# Tuning a helical minibinder against a PIN domain protein

The starting design was a 71-residue minibinder with three helices, modelled against a PIN domain-containing protein from Candidatus Gottesmanbacteria.

Target: MNIFVCDASVLVTALFGANKDIAAKLDQVLHDKSCTVHILPFTIVEFANGIRFSTRDISVAKQTIERFTALALPVPPIAPADVHAIMELSYRMGTTVYDTAYHYAAIMREGVFITCDRGYFKKASQLGHIELWG

Starting binder: SAEMSAEARAAISELLDLQNELKKSGLSRAEREEILSKILDVYEYLREEQGLSPDDIFRFLKEEKAARRRR

A model of the two together, with the target as the first chain:
Amino acid sequence: MNIFVCDASVLVTALFGANKDIAAKLDQVLHDKSCTVHILPFTIVEFANGIRFSTRDISVAKQTIERFTALALPVPPIAPADVHAIMELSYRMGTTVYDTAYHYAAIMREGVFITCDRGYFKKASQLGHIELWG
Amino acid sequence: SAEMSAEARAAISELLDLQNELKKSGLSRAEREEILSKILDVYEYLREEQGLSPDDIFRFLKEEKAARRRR
């Protein structure tokens, strides 16, 4: 079983139609029975914020949110011990807690964090368990 | 200076070894956290003692990875 952890940057890019190659890659992974895609408990809020600033049309925004929620992606919990470890990594790499949480989740699950965020990737690629899409 | 001393070259190699250890299946949570801490210790040594930038370290890791594939 190949585990991916997906952040809002990939989801906005794939579901709002900003990059057809990323949309196709995500769709292929979602239909592959040997793969699973996880998000985090706060991902829906990050995704909604991304869509809020991608369109002026609330109907389009709502439809895009519905497409995301319809995916019903697994949402593993974040325990207090996870937050402590994430915080330490975040300080040591100079990264945000939100971005680091995705990466930590992937590492702990023997998976890969997929992201469109080049800035995070350059700061954290020394850990492995990460792929830059885009 | 972006010159890579013998000590820095050894640390780049160690960093890659630790990355490979982190990929192993069946590690406990505690084992993963220990490997992560060691990775960051080596990374900080490269930054602070060897004066390498994040971009330098990224490039040297890619070069070491490529060199290992040729062996």
């Amino acid at each position: 079983m190949n585990i991916f952890v997906c952040d809002a940057s990939v989801l906005v890019t794939a579901l709002f139609g900003a990059n057809k190659d990323i949309a196709a890659k995500l769709d292929q992974v979602l239909h592959d029975k040997s793969c699973t895609v996880h998000i985090l408990p706060f991902t829906i809020v990050e995704f909604a914020n991304g869509i809020r600033f991608s369109t002026r049309d609330i109907s389009v925004a709502k439809q895009t949110i519905e497409r995301f929620t319809a995916l019903a992606l697994p949402v593993p919990p974040i325990a207090p011990a996870d937050v402590h470890a994430i915080m330490e990594l975040s300080y040591r790499m100079g990264t945000t807690v939100y971005d680091t949480a995705y990466h930590y989740a992937a590492i702990m699950r023997e998976g890969v964090f997929i992201t469109c965020d080049r800035g995070y990737f350059k700061k954290a690629s020394q850990l492995g368990h990460i792929e830059l899409w885009g | 200076s972006a010159e890579m001393s013998a000590e820095a070259r050894a640390a780049i190699s160690e960093l890659l070894d630790l990355q490979n250890e982190l990929k192993k299946s069946g590690l406990s949570r505690a084992e993963r956290e220990e490997i992560l801490s060691k990775i960051l210790d080596v990374y900080e040594y490269l930054r602070e003692e060897q004066g390498l930038s994040p971009d330098d370290i990224f490039r040297f890791l890619k070069e070491e990875k490529a060199a290992r594939r040729r062996r």

Helix 2 made most of the contacts. Its L36, I39 and L40 covered a hydrophobic patch formed by target L89, M93, I107 and L127, with salt bridges to target D82, R92 and E110 around it. Helix 1 lay against target I107, Q126 and H129, while helix 3 reached target F121 and S125.

The structures were computed, as was each effect, by comparing predicted interfaces; nothing was measured. Each step mutated the best design so far, called the template. All mutations are in the binder.

## Helix 2 and the charged rim

With R29Y, L40I and D41E in place, the binder was predicted to bind far worse. The complex could not be modelled with confidence. On helix 2, R29 had formed a salt bridge with target D82, L40 had sat against target R92, M93 and L127, and D41 had paired with R92. Removing a charge or putting a β-branched residue in the core could each have hurt, but the effects could not be separated.

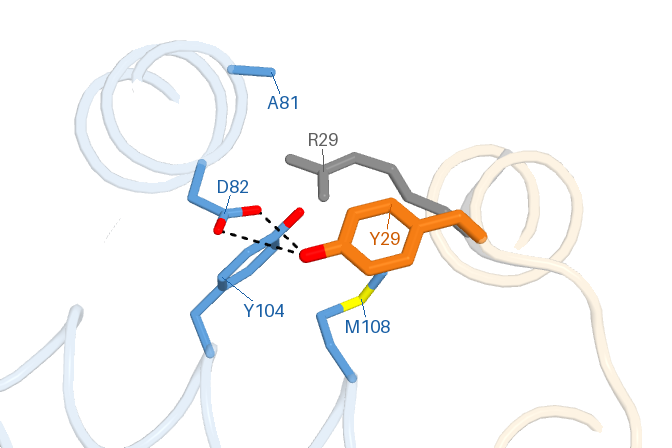
R29Y near target A81, D82, Y104 and M108, with the old side chain gray, the new one orange and target residues blue. These views use one predicted model apiece and draw its polar contacts as dashes; the discussion ignores those that don't recur across predictions.

For R29K with P54D, the predicted binding outlook was positive. K29 kept the salt bridge to target D82, though it gave up arginine's contacts with target A81 and Y104. On helix 3, D54 now touched target K123, a suitable neighbor for an acid, where proline had made no lasting contact. Binder L15 and L40 also picked up target Q126 and L89, respectively. Both mutations entered the template, with the credit shared.

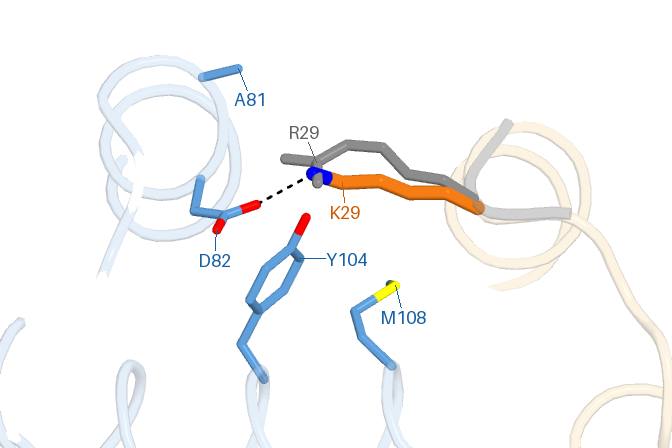
R29K beside target A81, D82, Y104 and M108.

One would expect the next variant, S37D, to bind more tightly than the template. The helix 2 serine had only grazed target R92, whereas aspartate formed a salt bridge with it, joining binder D41 and E44. The new pairing apparently outweighed having another negative charge, target E88, close by. S37D was carried forward.

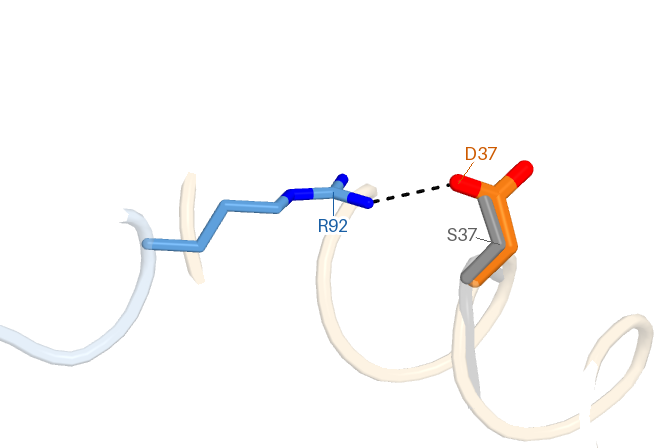
S37D next to target R92.

## Around target Q126 and E110

Making Q19S and F58S together severely compromised predicted binding. Q19, on helix 1, had rested on target Q126 and hydrogen-bonded to the backbone of S125 and Q126; the shorter serine kept only the bond to Q126. F58, on helix 3, had covered target F121 and S125, which serine did not reach. Binder L36, I39 and L40 also shed contacts, although L36 gained target L89. Shrinking both side chains seemed to loosen the fit.

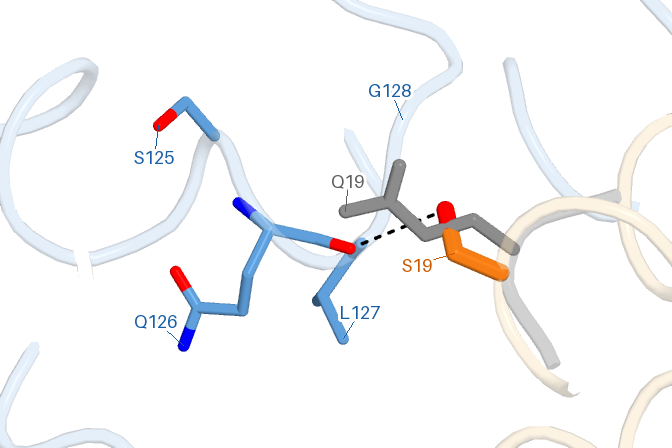
Q19S alongside target S125, Q126, L127 and G128.

R32H made for a much worse binder in the prediction. Arginine had reached from helix 2 to form a salt bridge with target E110. Histidine kept the hydrogen bond to the target I107 backbone and the contact with M108, but lost E110, and some contacts from helices 1 and 3 went too. Being shorter and mostly uncharged, it was presumably a poor partner for that glutamate.

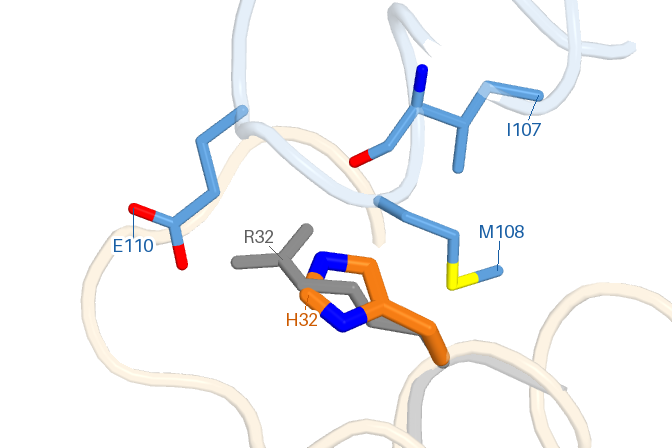
R32H with target I107, M108 and E110.

With Y43R alone, the binder was expected to bind much more poorly. The helix 2 tyrosine had leaned on target Q126, and the variant had no reliable docked arrangement. Arginine brought a positive charge near target R92 and K123, which may have been unfavorable, but there were no new contacts to check that against.

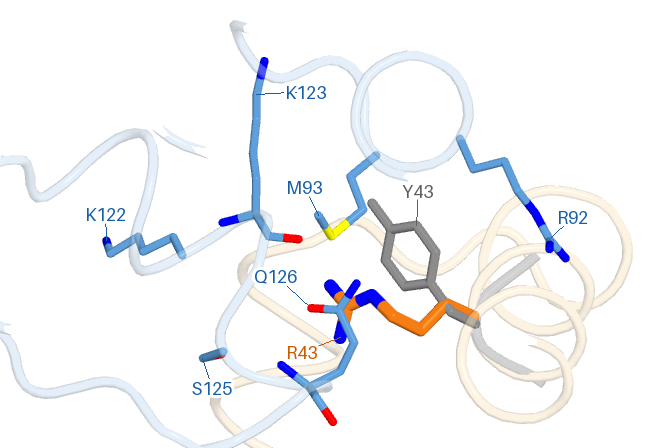
Y43R, laid onto the earlier design's pose, among target R92, M93, K122, K123, S125 and Q126.

The computed outlook for K24R, Y43R and R69A together was strongly negative. Again the placement was uncertain. Loop residue K24 had only brushed target E110, and R69 on helix 3 had no regular partner. Y43R was the natural suspect, having done similar damage alone.

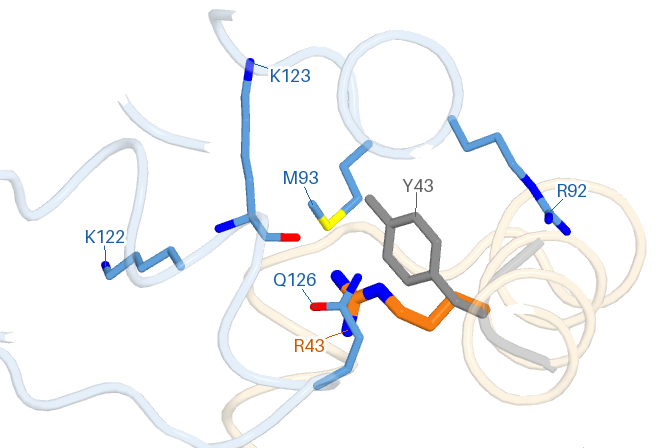
Y43R, laid onto the earlier design's pose, near target R92, M93, K122, K123 and Q126.

One would expect the variant with S25K, R32K and Y43R to bind about as tightly as the template. This time R43 hydrogen-bonded to the backbone of target R92 and K123. K32 preserved the salt bridge to target E110, while K25 in the loop turned a glancing contact with E110 into packing and a backbone hydrogen bond. Arginine at 43 was therefore tolerable in this combination, though which companion allowed it was unclear. The template stayed unchanged.

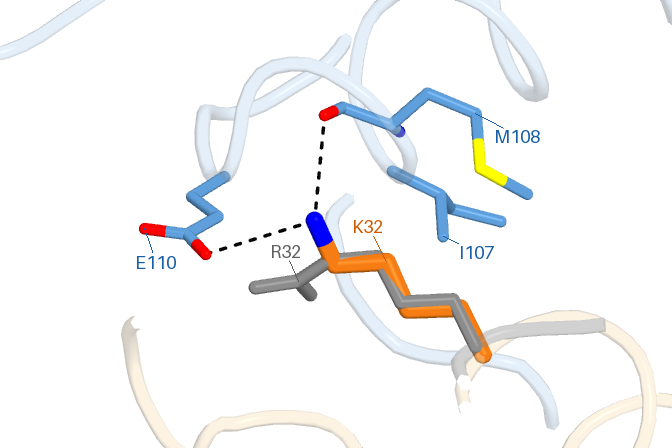
R32K against target I107, M108 and E110.

## The hydrophobic patch and its borders

Introducing K23R and E44A weakened modelled binding a great deal. Position 23, on helix 1, only skimmed target H129 with either side chain. On helix 2, alanine removed E44's salt bridge to target R92. That loss was the likelier cause, although E44A was not tried alone.

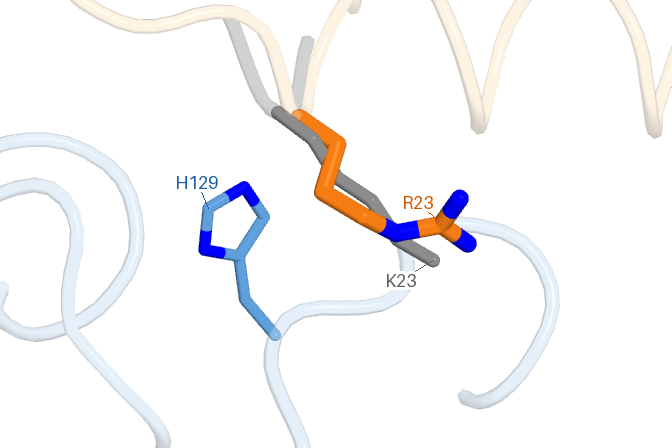
K23R near target H129.

L36Y made for a far worse predicted binder. L36 had sat in the middle of helix 2, against target I107 and L127, and the tyrosine variant did not settle into a dependable complex. A larger ring with a polar hydroxyl was probably hard to accommodate in this greasy spot.

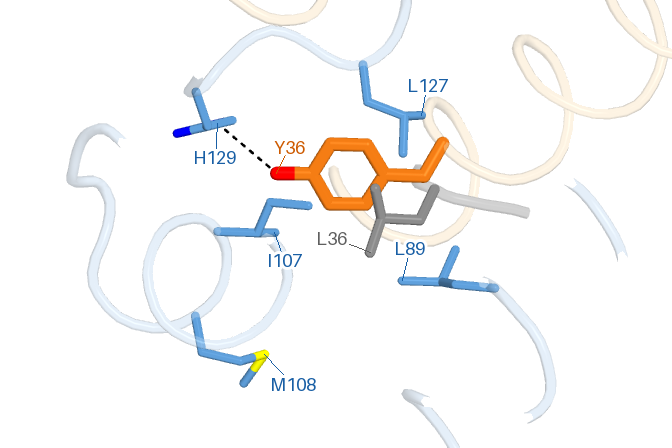
L36Y surrounded by target L89, I107, M108, L127 and H129.

With E33I, Y43D and E44Y, all on helix 2, the binder was predicted to bind worse. E33 had hydrogen-bonded to target Y104 and rested on M108, whereas isoleucine made only faint contact there. D43 still touched target Q126, but Y44 found no partner to replace target R92. Binder K29 and L36 gained some packing, while Q19, R32 and L40 lost contacts. The result again fitted a useful role for an acid at 44, without isolating it.

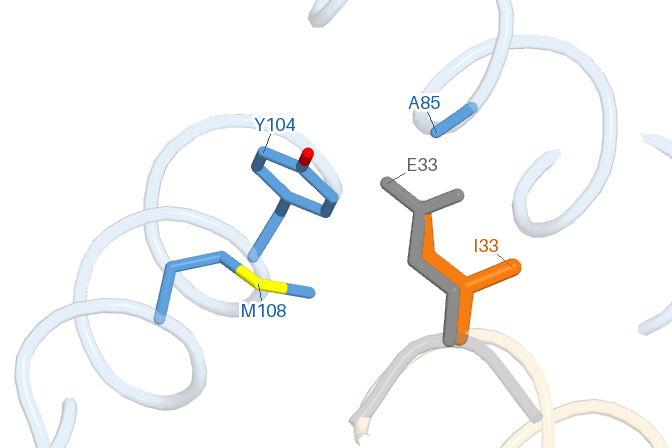
E33I facing target A85, Y104 and M108.

## The flanking helices and target M108

For Q19H with D55Q, the predicted binding outlook was very negative. No trustworthy arrangement emerged. Histidine may have been unable to reproduce glutamine's hydrogen bonds to the backbone of target S125 and Q126. Meanwhile, neutralizing D55 on helix 3 removed the charge that had paired with target K122. Either could have been responsible.

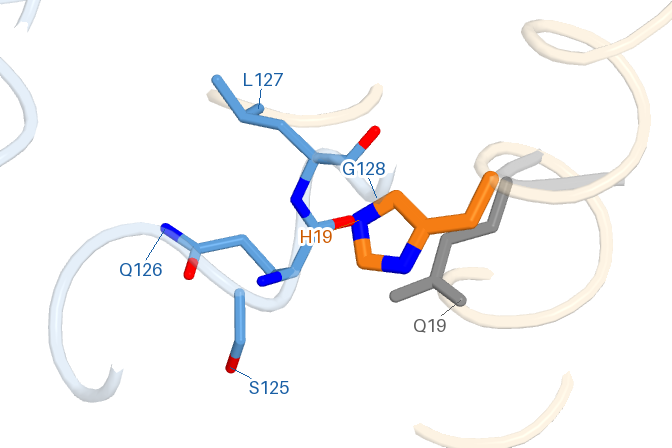
Q19H, laid onto the earlier design's pose, beside target S125, Q126, L127 and G128.

One would expect the R32I, E33K and L61V variant to bind far more weakly. I32 kept only the contact with target M108, losing both the E110 salt bridge and the backbone bond to I107. K33 traded target Y104 and M108 for a salt bridge with E88. On helix 3, the smaller V61 no longer reached target Q126 as leucine had. The new ion pair apparently could not cover these losses.

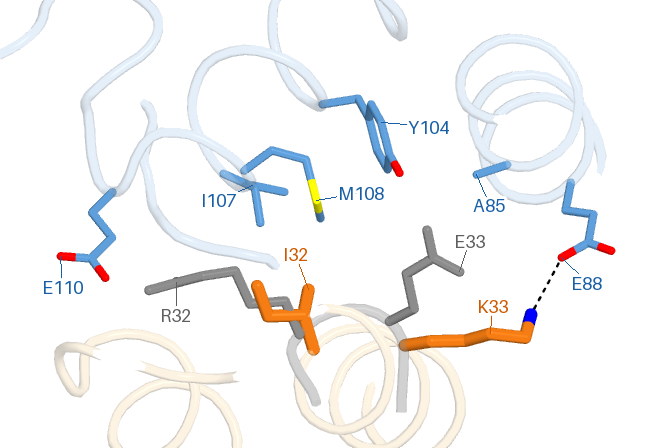
R32I and E33K with target A85, E88, Y104, I107, M108 and E110.

Combining R32Y, D37N and D54A was predicted to impair binding badly. Y32 hydrogen-bonded to target E110 and N37 to target R92, so both salt bridges gave way to neutral interactions. A54 lost target K123 and hardly met K122, and helix 1 lost some of its hold around target Q126. Hydrogen bonds looked like weak substitutes for charge pairing here, though no single mutation could be blamed.

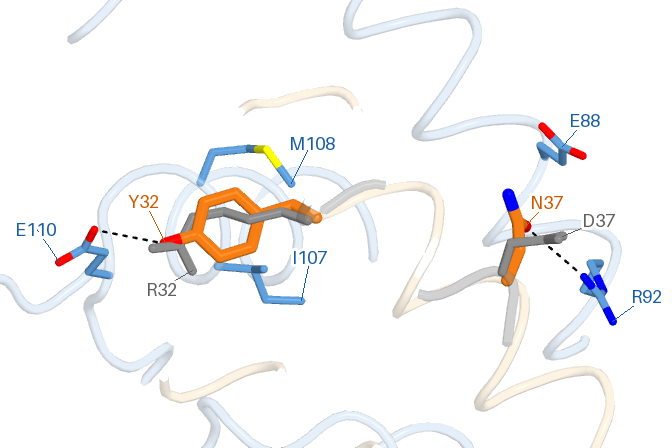
R32Y and D37N with target E88, R92, I107, M108 and E110.

Y43R with F58E made for a much poorer binder, as modelled. Its position on the target was unresolved. The pair removed the rings that had met target Q126 and F121, and glutamate was an unlikely match for the latter's nonpolar face. Since Y43R had been costly alone, this said little about F58E itself.

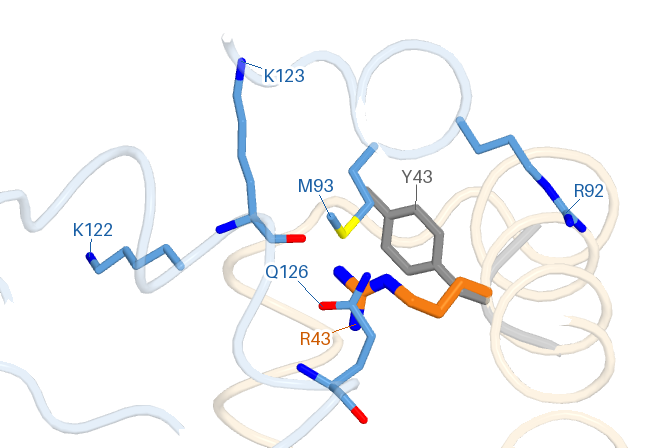
Y43R, laid onto the earlier design's pose, with target R92, M93, K122, K123 and Q126.

With Q19E, L27I and K29Q in place, the binder was expected to bind far less well. The model could not place it reliably. Glutamate lacked the amide donor that Q19 could offer to the target backbone at S125 and Q126, and Q29 lacked the charge to pair with target D82. Loop residue L27 had scarcely met target E110, so the other two mutations seemed the likelier causes.

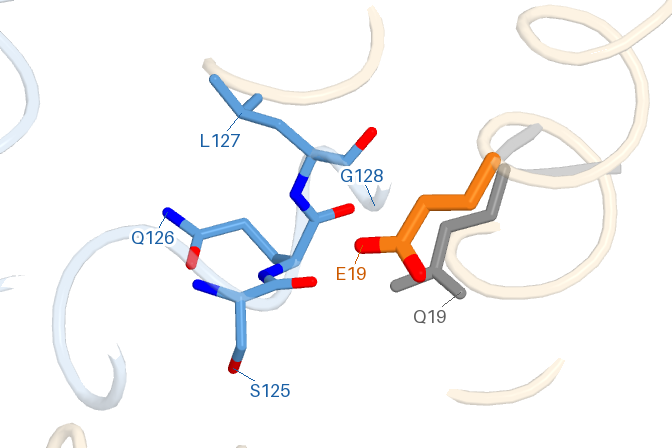
Q19E, laid onto the earlier design's pose, near target S125, Q126, L127 and G128.

## From the loops to the middle of helix 2

The computed outlook for R32K, E33L and L52W was positive. K32 held the salt bridge to target E110 and moved its backbone hydrogen bond from I107 to M108. L33 gave up the bond to target Y104 but offered M108 a nonpolar neighbor. Binder L36 gained target L89, and Q19 shifted its packing from target Q126 to G128. Loop position 52 had no persistent target contact before or after, so the contacts did not explain any part W52 played. All three entered the template together.

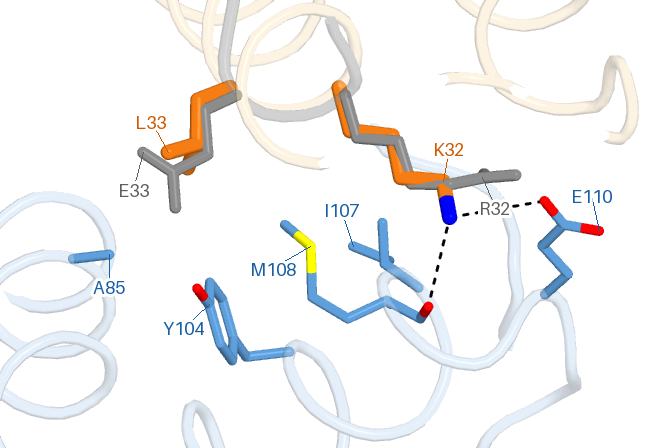
R32K and E33L against target A85, Y104, I107, M108 and E110.

One would expect S25K, added alone to this template, to leave binding about as tight. Lysine again lay against target E110 and hydrogen-bonded to its backbone, where serine had made only slight contact. It formed no salt bridge, which may be why it added little. It was not kept.

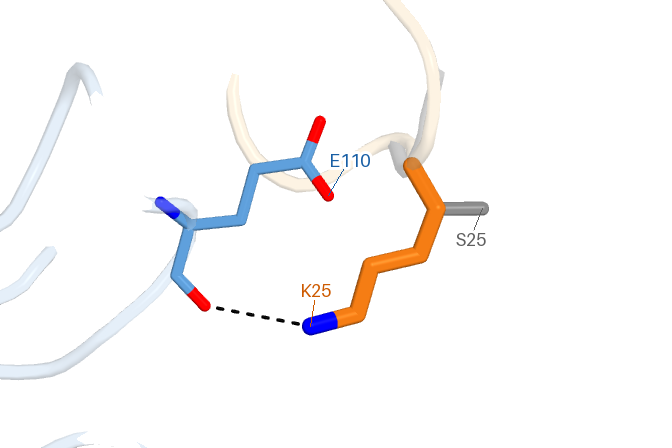
S25K beside target E110.

Pairing S25K with I39M left predicted binding essentially untouched. K25 behaved as before. On helix 2, M39 kept isoleucine's contact with target L127 but lost Q126, and binder L40 slipped off L127. Since S25K was neutral alone, methionine appeared tolerated at 39 without offering an advantage. Neither mutation was adopted.

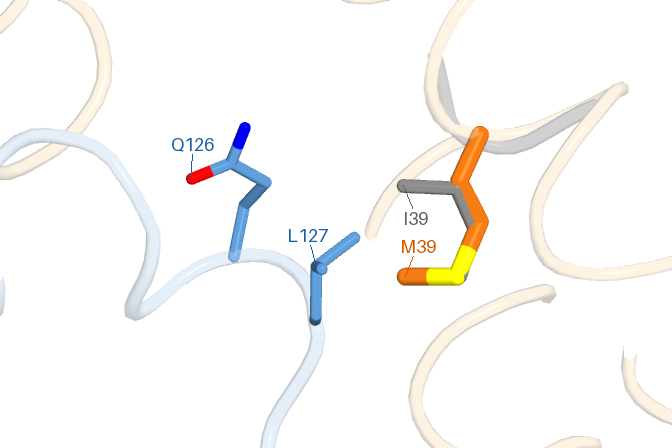
I39M next to target Q126 and L127.

## What the predictions favored

The best design carried R29K, R32K, E33L, S37D, L52W and P54D. It had a confidently modelled interface and was predicted to bind far better than the start.

Final binder: SAEMSAEARAAISELLDLQNELKKSGLSKAEKLEILDKILDVYEYLREEQGWSDDDIFRFLKEEKAARRRR

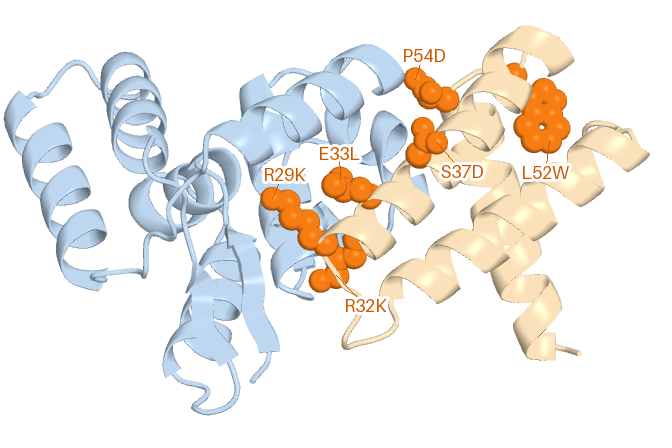
The final complex, with the target pale blue, the binder pale orange and side chains that differ from the start as orange spheres.

The predictions favored an aliphatic center on helix 2, with L36, L40 and isoleucine or methionine at 39 covering target L89, M93, I107 and L127. Binder L22 also met I107, and L33 lay against target M108.

Around that center, they favored complementary charges: acids at binder 37, 41 and 44 for target R92, lysine or arginine at 32 for E110, a positive residue at 29 for D82, and aspartates at 54 and 55 near K123 and K122. Glutamine at 19 suited the target backbone at S125 and Q126, while aromatic Y43 and F58 covered target Q126 and F121, respectively.

The clearest things to avoid were tyrosine at 36, histidine at 32 and, in most settings, arginine at 43. Other uncharged residues at 32 and any replacement of Q19, E44 or F58 also came with poorer predicted binding, though only in combinations that left their individual costs uncertain.